The binder, an antibody Fv, covered a surface made mostly of loops on a putative ester cyclase from the Terrabacteria group. A loop rich in glycine and proline lay within this site, along with neighboring loops and part of a helix. All structures and binding effects described here were computed, and none was measured.

Target sequence: MSEELKAAAARMPTEVFNQGRLEVIDEVVHPDFVDHGTPWEGISNDREGLKAMVGAIRRAFPDLENTVNHVVAEGDLVAQHVTTRGTMLGELAGMPPTGKQATWDAMHLVRFRDGQIAEHWVVVDQLGMFQQLGFVQMSGQPQPA

Starting design: VH: QVQLQESGPGLVKPSETLSLTCTVSGFSITKFALHWVRQAPGKGLEWLGVILPFGTLYYNTPFTSRLTISVDTSKNQFSLKLSSVTAADTAVYYCARRHEFSEEHWGQGTLVTVSS VL: EIVLTQSPDFQSVTPKEKVTITCRASQSVSDELHWYQQKPDQSPKLLIKHASELESGIPSRFSGSGSGTDFTLTINSLEAEDAATYYCQQSGGEDWTFGQGTKLEIK

Predicted structure:
């Protein structure tokens, strides 16, 4: 029961993100899916928005690799601790690629309904990611002229 | 609803600093990458640089020694300064908001002429 | 620097014809290639993003294709309002660049 939910949840970071198998979203994600953690204005919070986000991330980081470190489940909730590595070789959100490699962690929480992912929450080490990519300077440091 | 508008002097003397301001409305400038692009009369488009969320800057390599982009969040403005200008810097200057998940918006452009 | 070379520089075309404009990158930009339209005294307008994605509000007679170094903008059944200069632009490098432009005129 919980092992089946854990296995279904893990298909997102592995099959969808690592392998680019967007059709898996239609298999494991509920038609009424709601994403509570969409990062950008203009992306819908449904399955189509999820596909668009995956596409954008993979375009920006064509060598992207997720590693699922820990998975816990309680009832209809599954939490995944995921480490992501990638090299920024494409534009993301209007930001030029930097050619830099970054590694960052995220915690993903999903709620299942009828055996499919119906809700998603995420917390991402976005500051650490942006610092490694060169998008954020340490607080109080001036930009070169 | 989303608008960007360039403003500043239309005439700048050689060796002086070109200074322009882009005033934006309908969005928060801290949530988007904001770009400057220029176009010399009868020529193509040239990307100058970008200010990212959190204030990090990327300048097109030929301009790294002369270009400064800055933001004033309290006025919803971001600015361009180009030092030591010559006639080659005569162009229409555009500011733009670019984001692949939101509609792209450009200002109308403002002509800056570098002349004695 | 990634150089984008467009072809042709200029084309005079008849309404209702199919028009093809090419853009060649000096090195691979994957699918990070975008197409802009610019009419006289106007700012550039995004038509196609990421080689083939039609921007919202752009007529379906516009399409884009290609990846890597060779890209094509196609206008199916040209209309008079399509007379403009067209630019490709790449975002696959740190320094973004535009092609030199292709001017379309209506016969």
């Amino acid at each position: 029961m919980s092992e089946e939910l854990k296995a279904a949840a893990a298909r997102m970071p592995t099959e969808v993100f690592n392998q680019g198998r967007l059709e898996v979203i239609d298999e494991v994600v509920h038609p009424d899916f709601v994403d509570h953690g969409t990062p950008w204005e203009g992306i819908s919070n449904d399955r189509e928005g999820l596909k668009a986000m995956v596409g954008a991330i993979r375009r920006a980081f064509p060598d992207l690799e997720n590693t699922v470190n820990h998975v816990v489940a309680e009832g209809d909730l599954v939490a995944q601790h995921v480490t992501t590595r990638g090299t920024m070789l494409g534009e993301l959100a209007g930001m030029p690629p930097t050619g830099k490699q970054a590694t960052w962690d995220a915690m993903h929480l999903v709620r299942f309904r009828d055996g499919q992912i119906a809700e998603h929450w995420v917390v991402v080490d976005q500051l650490g990611m942006f610092q490694q990519l060169g998008f954020v300077q340490m607080s109080g440091q001036p930009q070169p002229a | 609803q989303v608008q960007l508008q360039e403003s500043g002097p239309g005439l700048v003397k050689p060796s002086e600093t070109l200074s322009l301001t882009c005033t934006v409305s309908g969005f928060s400038i801290t949530k988007f990458a904001l770009h400057w692009v220029r176009q010399a009369p009868g020529k193509g488009l040239e990307w100058l640089g970008v200010i990212l969320p959190f204030g990090t800057l990327y300048y097109n390599t030929p301009f790294t020694s002369r270009l400064t982009i800055s933001v004033d969040t309290s006025k919803n403005q971001f600015s361009l300064k180009l030092s030591s200008v010559t006639a080659a810097d005569t162009a229409v200057y555009y500011c733009a908001r670019r984001h692949e998940f939101s509609e792209e918006h450009w200002g109308q452009g403002t002509l800056v002429t570098v002349s004695s | 620097e990634i150089v984008l070379t467009q072809s042709p520089d200029f084309q005079s075309v008849t309404p209702k014809e199919k028009v093809t404009i090419t853009c060649r990158a000096s090195q691979s930009v994957s699918d990070e290639l975008h197409w802009y339209q610019q009419k006289p005294d106007q700012s550039p307008k995004l038509l196609i993003k990421h080689a083939s994605e039609l921007e919202s509000g752009i007529p379906s007679r516009f399409s884009g294709s290609g990846s890597g170094t060779d890209f094509t903008l196609t206008i199916n059944s040209l209309e008079a309002e399509d007379a403009a200069t067209y630019y490709c632009q790449q975002s696959g490098g740190e320094d973004w660049t535009f092609g030199q432009g292709t001017k379309l005129e209506i016969k």

Residues are numbered sequentially along each chain, not by an antibody convention. Each variant was built on and compared with the incumbent, the best design so far, which was initially the starting design.

The first variant had glutamine in place of heavy-chain Arg98, a CDR-H3 residue that formed a salt bridge with target Glu91. There was reason to expect that this made binding much weaker, and it was dropped. No reliable bound structure emerged, but a neutral amide could not have supplied the charge that paired with the glutamate.

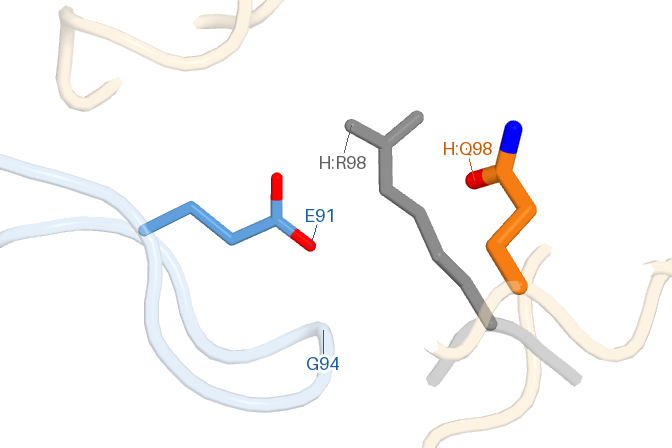
Glutamine (orange) in place of heavy-chain Arg98 (gray), with target Glu91 and Gly94 (blue). The close-ups each come from a single predicted structure, whose polar contacts are dashed; the text follows the consensus of the predictions, so the two can differ.

Aspartate was tried in place of light-chain Glu53, which formed a salt bridge from CDR-L2 to target Arg59. Binding was expected to be on par with that of the incumbent, which was retained. The shorter acid only grazed Arg59, suggesting that this bridge contributed little.

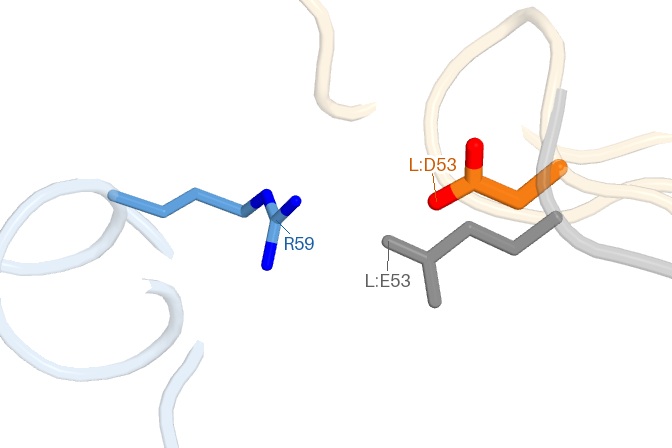
Aspartate in place of light-chain Glu53, with target Arg59.

The next variant combined glutamine in place of light-chain His50 with valine in place of light-chain Trp96. The CDR-L2 histidine had rested against target Arg59, and the CDR-L3 tryptophan against target Glu91, Gly94 and Pro96. The predicted verdict on binding was strongly unfavorable, and both were discarded. The complex could not be modelled with confidence. Losing the broad indole ring was a plausible cause, although the substitutions were not separated.

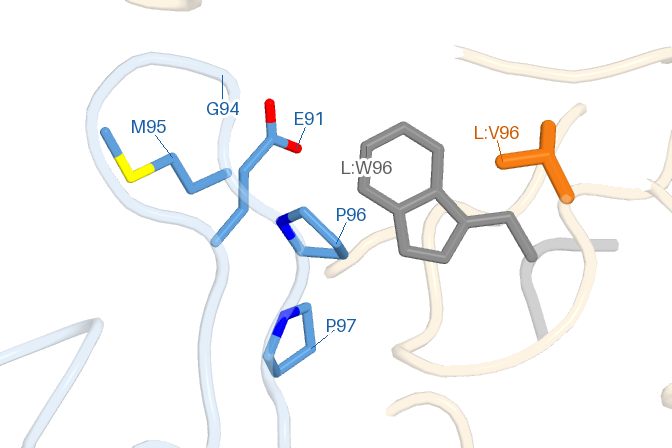
Valine in place of light-chain Trp96, with target Glu91, Gly94 and Pro96.

Tyrosine in place of heavy-chain Phe101 was paired with threonine in place of light-chain Asp31. The CDR-H3 phenylalanine had sat among target Trp40, Ile43, Ala52 and Ala56, while the CDR-L1 aspartate touched target Arg59. The computed consequence was weakened binding, so the incumbent stood. The new contacts were uncertain. A hydroxyl may have been costly to bury in that nonpolar patch, but the threonine could also have contributed.

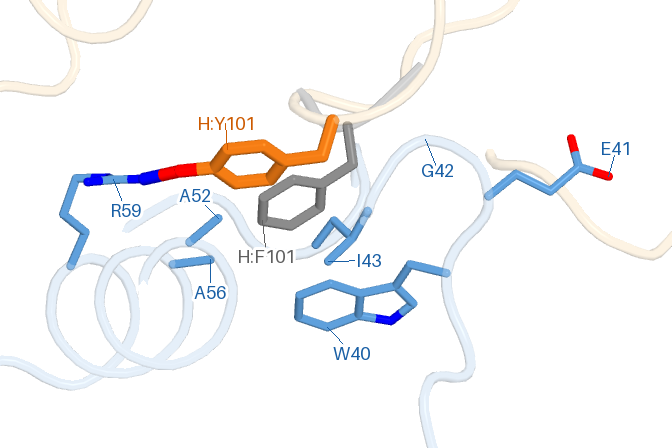
Tyrosine in place of heavy-chain Phe101, with target Trp40, Ile43, Ala52 and Ala56.

Glutamate was then put in place of light-chain Trp96, whose ring lay against target Glu91, Gly94 and Pro96. With this substitution, predicted affinity fell sharply, and tryptophan was kept. No dependable arrangement was obtained. As in the valine-containing variant, lost ring packing probably mattered, here perhaps compounded by repulsion from target Glu91.

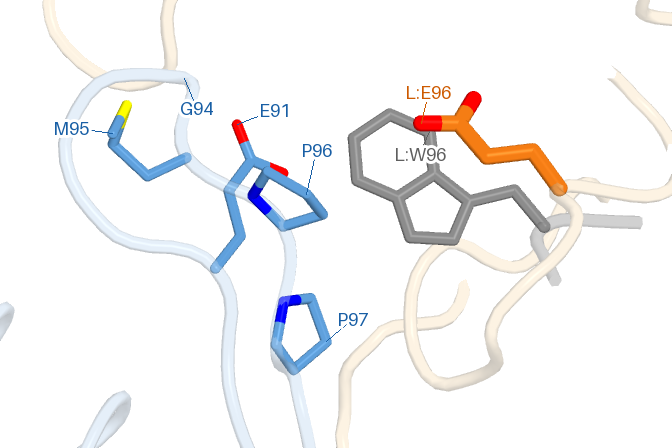
Glutamate in place of light-chain Trp96, with target Glu91, Gly94 and Pro96.

Another variant carried phenylalanine in place of heavy-chain Leu52 and tyrosine in place of heavy-chain Arg98. The CDR-H2 leucine had contacted target Met95 and Phe135, and the arginine had paired with target Glu91. There was reason to expect much weaker binding, and neither substitution was adopted. The bound geometry was unresolved. Loss of the salt bridge could have sufficed, leaving the phenylalanine's effect unknown.

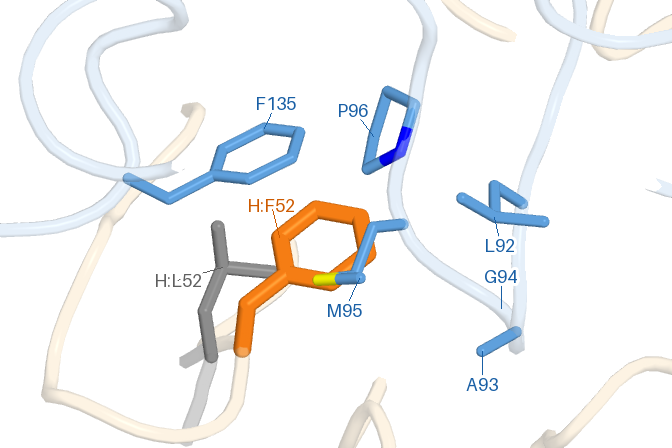
Phenylalanine in place of heavy-chain Leu52, overlaid on the incumbent's pose, with target Met95 and Phe135.

Glutamate in place of light-chain Asp31 lengthened an acid that touched target Arg59. For this variant, expected binding matched the incumbent's, and aspartate stayed. The glutamate still touched Arg59, and neighboring light-chain Glu32 gained a salt bridge to it. Charge pairing with this arginine again seemed to count for little.

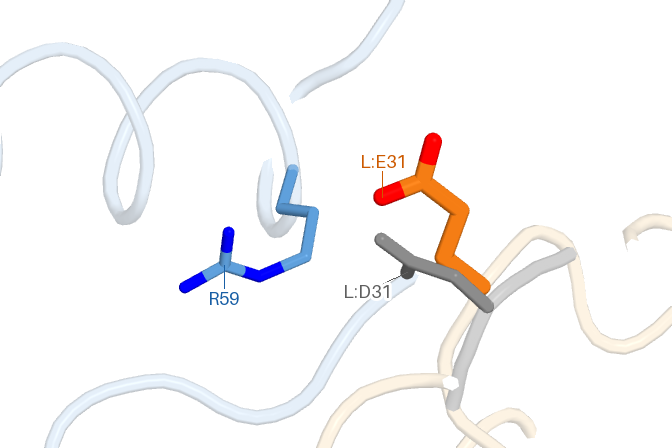
Glutamate in place of light-chain Asp31, with target Arg59.

Valine in place of heavy-chain Ala33 came with methionine in place of light-chain Gly93. The CDR-H1 alanine had lain against target Gly94, and the CDR-L3 glycine had brushed target Pro96 and Pro97. The modelled verdict on binding was neutral, and the pair was not carried forward. Valine kept the Gly94 contact and methionine only skimmed Pro97, so the added bulk apparently found little new surface.

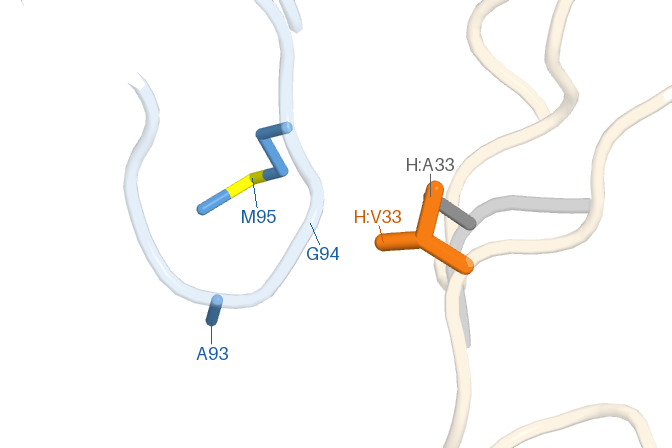
Valine in place of heavy-chain Ala33, with target Ala93, Gly94 and Met95.

Aspartate was next put in place of heavy-chain Arg98, the salt-bridge partner of target Glu91. The predicted consequence was greatly weakened binding, and arginine remained. No trustworthy complex resulted, though an acid here would probably have repelled Glu91. Every variant lacking this arginine had fared far worse, consistent with a need for its positive charge.

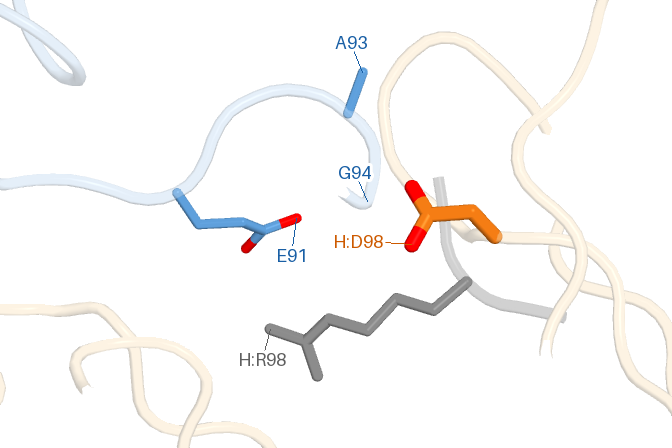
Aspartate in place of heavy-chain Arg98, with target Glu91, Ala93 and Gly94.

Tryptophan was introduced in place of both heavy-chain Val50 and heavy-chain Phe101. The CDR-H2 valine had touched target Pro96, and the phenylalanine had occupied the patch around target Trp40 and Ile43. With these substitutions, computed affinity fell steeply, and the incumbent was unchanged. The binder could not be placed reliably. Either indole may have been too large for its space.

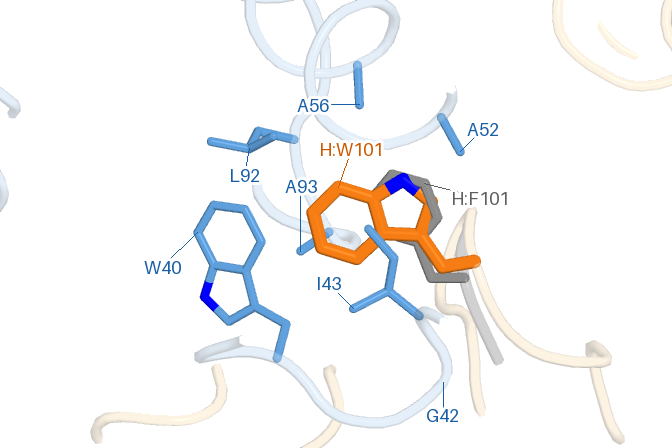
Tryptophan in place of heavy-chain Phe101, with target Trp40, Ile43, Ala52 and Ala56.

Tyrosine in place of heavy-chain Val50 was combined with glutamine in place of light-chain Glu32. The valine had contacted target Pro96, while the CDR-L1 glutamate touched target Arg59 and Gly90 and lay near the like-charged Glu91. There was reason to expect weaker binding, and the variant was set aside. Its contacts could not be assigned. Crowding by tyrosine may have outweighed any relief of repulsion, which would fit the variant with tryptophan at that position, though neither isolated the effect.

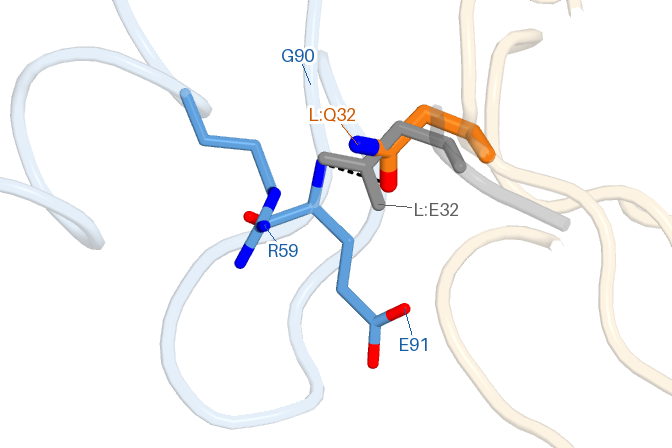
Glutamine in place of light-chain Glu32, with target Arg59, Gly90 and Glu91.

Asparagine in place of heavy-chain Leu52 was paired with leucine in place of heavy-chain Ser102. The original leucine had contacted target Met95 and Phe135, and the CDR-H3 serine had hydrogen-bonded to the backbone of target Glu41. For this variant, binding was expected to be much stronger than the incumbent's, and it became the new incumbent. Asparagine kept the Met95 contact and hydrogen-bonded to the Phe135 backbone, while the new leucine lay against target Glu41 and Gly42.

Elsewhere, heavy-chain Val50 and light-chain Trp96 reached target Met95, and light-chain Glu32 traded its contact with target Gly90 for a hydrogen bond to the Glu91 backbone. Heavy-chain His99 lost contact with target Trp40 and Ala93. A closer fit around Met95 may have helped, but neither substitution could be credited alone.

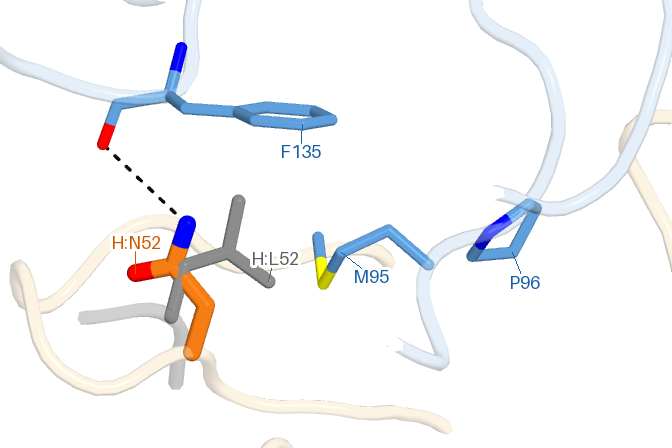
Asparagine in place of heavy-chain Leu52, with target Met95, Pro96 and Phe135.

Phenylalanine was then tried in place of heavy-chain Tyr58, a CDR-H2 residue that touched target Pro96 in the incumbent. The predicted verdict on binding was favorable, and the substitution was carried forward. The ring now met target Met95, Thr98 and Phe135, while heavy-chain Phe32, Ala33 and His99 gained contacts with target Glu41, Met95 and Ala93, respectively. Removing the hydroxyl probably let the ring settle against a largely nonpolar surface.

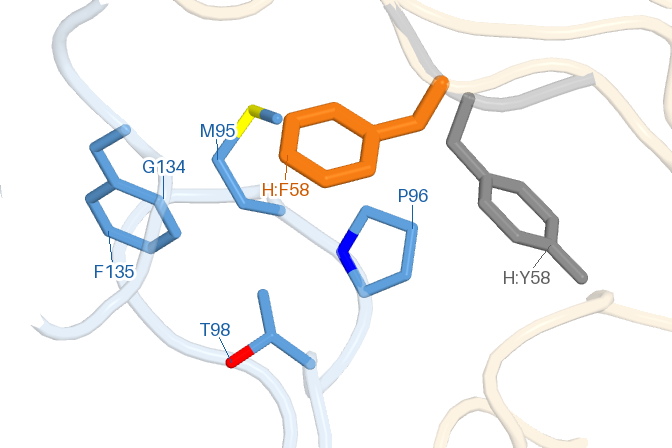
Phenylalanine in place of heavy-chain Tyr58, with target Met95, Pro96, Thr98 and Phe135.

Isoleucine was put in place of heavy-chain Glu100, a CDR-H3 residue that lay near the like-charged target Glu91 and hydrogen-bonded to the backbone of target Ala93 and Gly94. The modelled consequence was weakened binding, so glutamate was kept. Isoleucine touched target Trp40 instead. Nearby contacts were both gained and lost, with heavy-chain His99 shifting from target Ala93 to the Glu41 backbone. The glutamate's hydrogen bonds were apparently worth more than relief from repulsion.

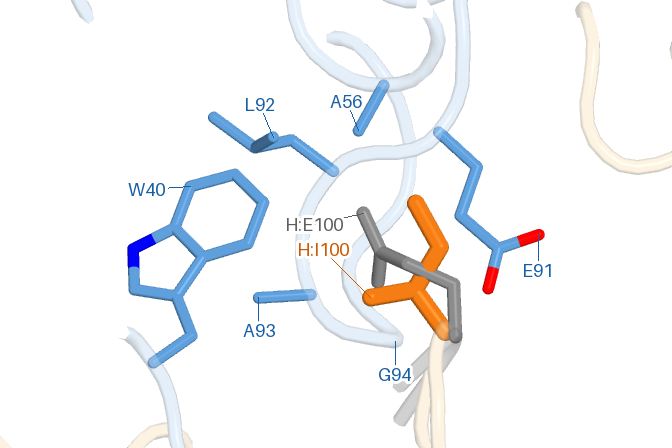
Isoleucine in place of heavy-chain Glu100, with target Trp40, Glu91, Ala93 and Gly94.

Methionine was tried in place of light-chain Ser91, a CDR-L3 residue that touched and hydrogen-bonded to target Glu91. With this substitution, predicted affinity fell sharply, and the incumbent held. Methionine touched Glu91 without the hydrogen bond. Despite some gains elsewhere, heavy-chain Ala33 and Val50 lost target Met95, and heavy-chain Trp47 lost target Pro96. The longer side chain probably both deprived the acid of a partner and disturbed the loop's seating.

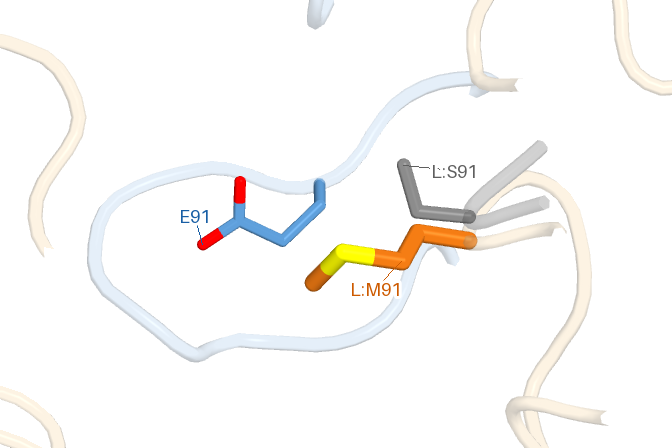
Methionine in place of light-chain Ser91, with target Glu91.

Isoleucine was put in place of heavy-chain Leu57, a CDR-H2 residue with no persistent target contact. There was reason to expect that this made binding neither stronger nor weaker, and leucine stayed. Isoleucine also made no lasting contact, which likely explained the result.

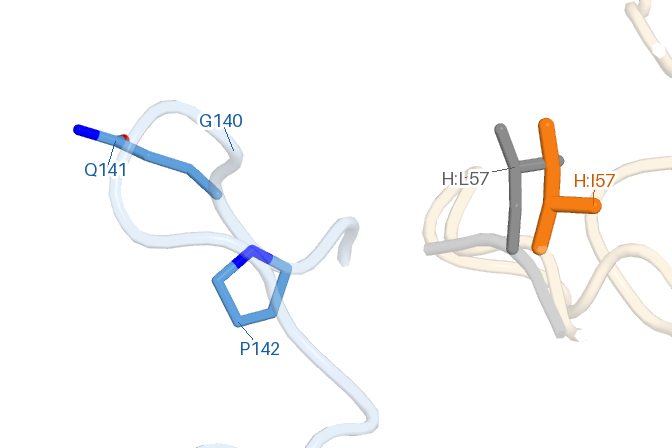
Isoleucine in place of heavy-chain Leu57, with target Gly140, Gln141 and Pro142.

The best design overall differed from the start by heavy-chain Asn52, Phe58 and Leu102. It was predicted to bind far more strongly than the start, and its interface was modelled with confidence.

Final design: VH: QVQLQESGPGLVKPSETLSLTCTVSGFSITKFALHWVRQAPGKGLEWLGVINPFGTLFYNTPFTSRLTISVDTSKNQFSLKLSSVTAADTAVYYCARRHEFLEEHWGQGTLVTVSS VL: EIVLTQSPDFQSVTPKEKVTITCRASQSVSDELHWYQQKPDQSPKLLIKHASELESGIPSRFSGSGSGTDFTLTINSLEAEDAATYYCQQSGGEDWTFGQGTKLEIK

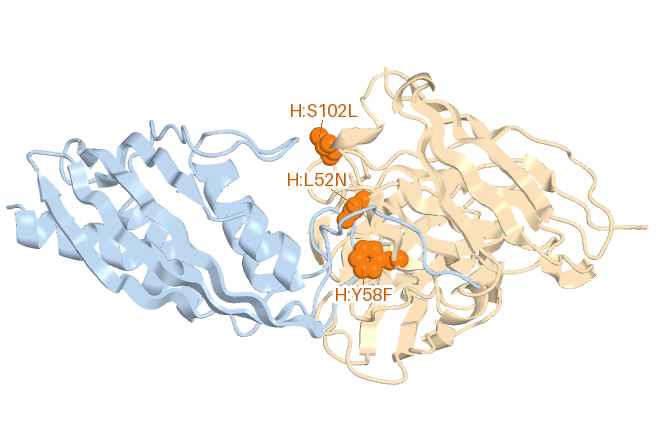
The final complex, with the target in pale blue, the binder in pale orange and the side chains that differ from the start as orange spheres.

Overall, the predictions favored a binder that gripped the target loop from Glu91 to Pro96. Target Glu91 was best served by a positive charge at heavy-chain position 98 and a small hydrogen-bonding side chain at light-chain position 91. The rest of the loop suited the broad ring of light-chain Trp96 and the hydrogen bonds that heavy-chain Glu100 made to its backbone. Around target Met95 and Phe135, the predictions preferred phenylalanine to tyrosine at heavy-chain position 58. They also favored heavy-chain Asn52 there, in combination with heavy-chain Leu102 beside target Glu41 and Gly42.

The substitutions to avoid were those that removed the partners of target Glu91, the tryptophan ring or the hydrogen bonds to that loop. Larger residues at heavy-chain Val50 and Phe101 also looked unfavorable, though only in paired substitutions. Adjusting the length of the acids near target Arg59, or altering residues with little target contact, offered no predicted gain.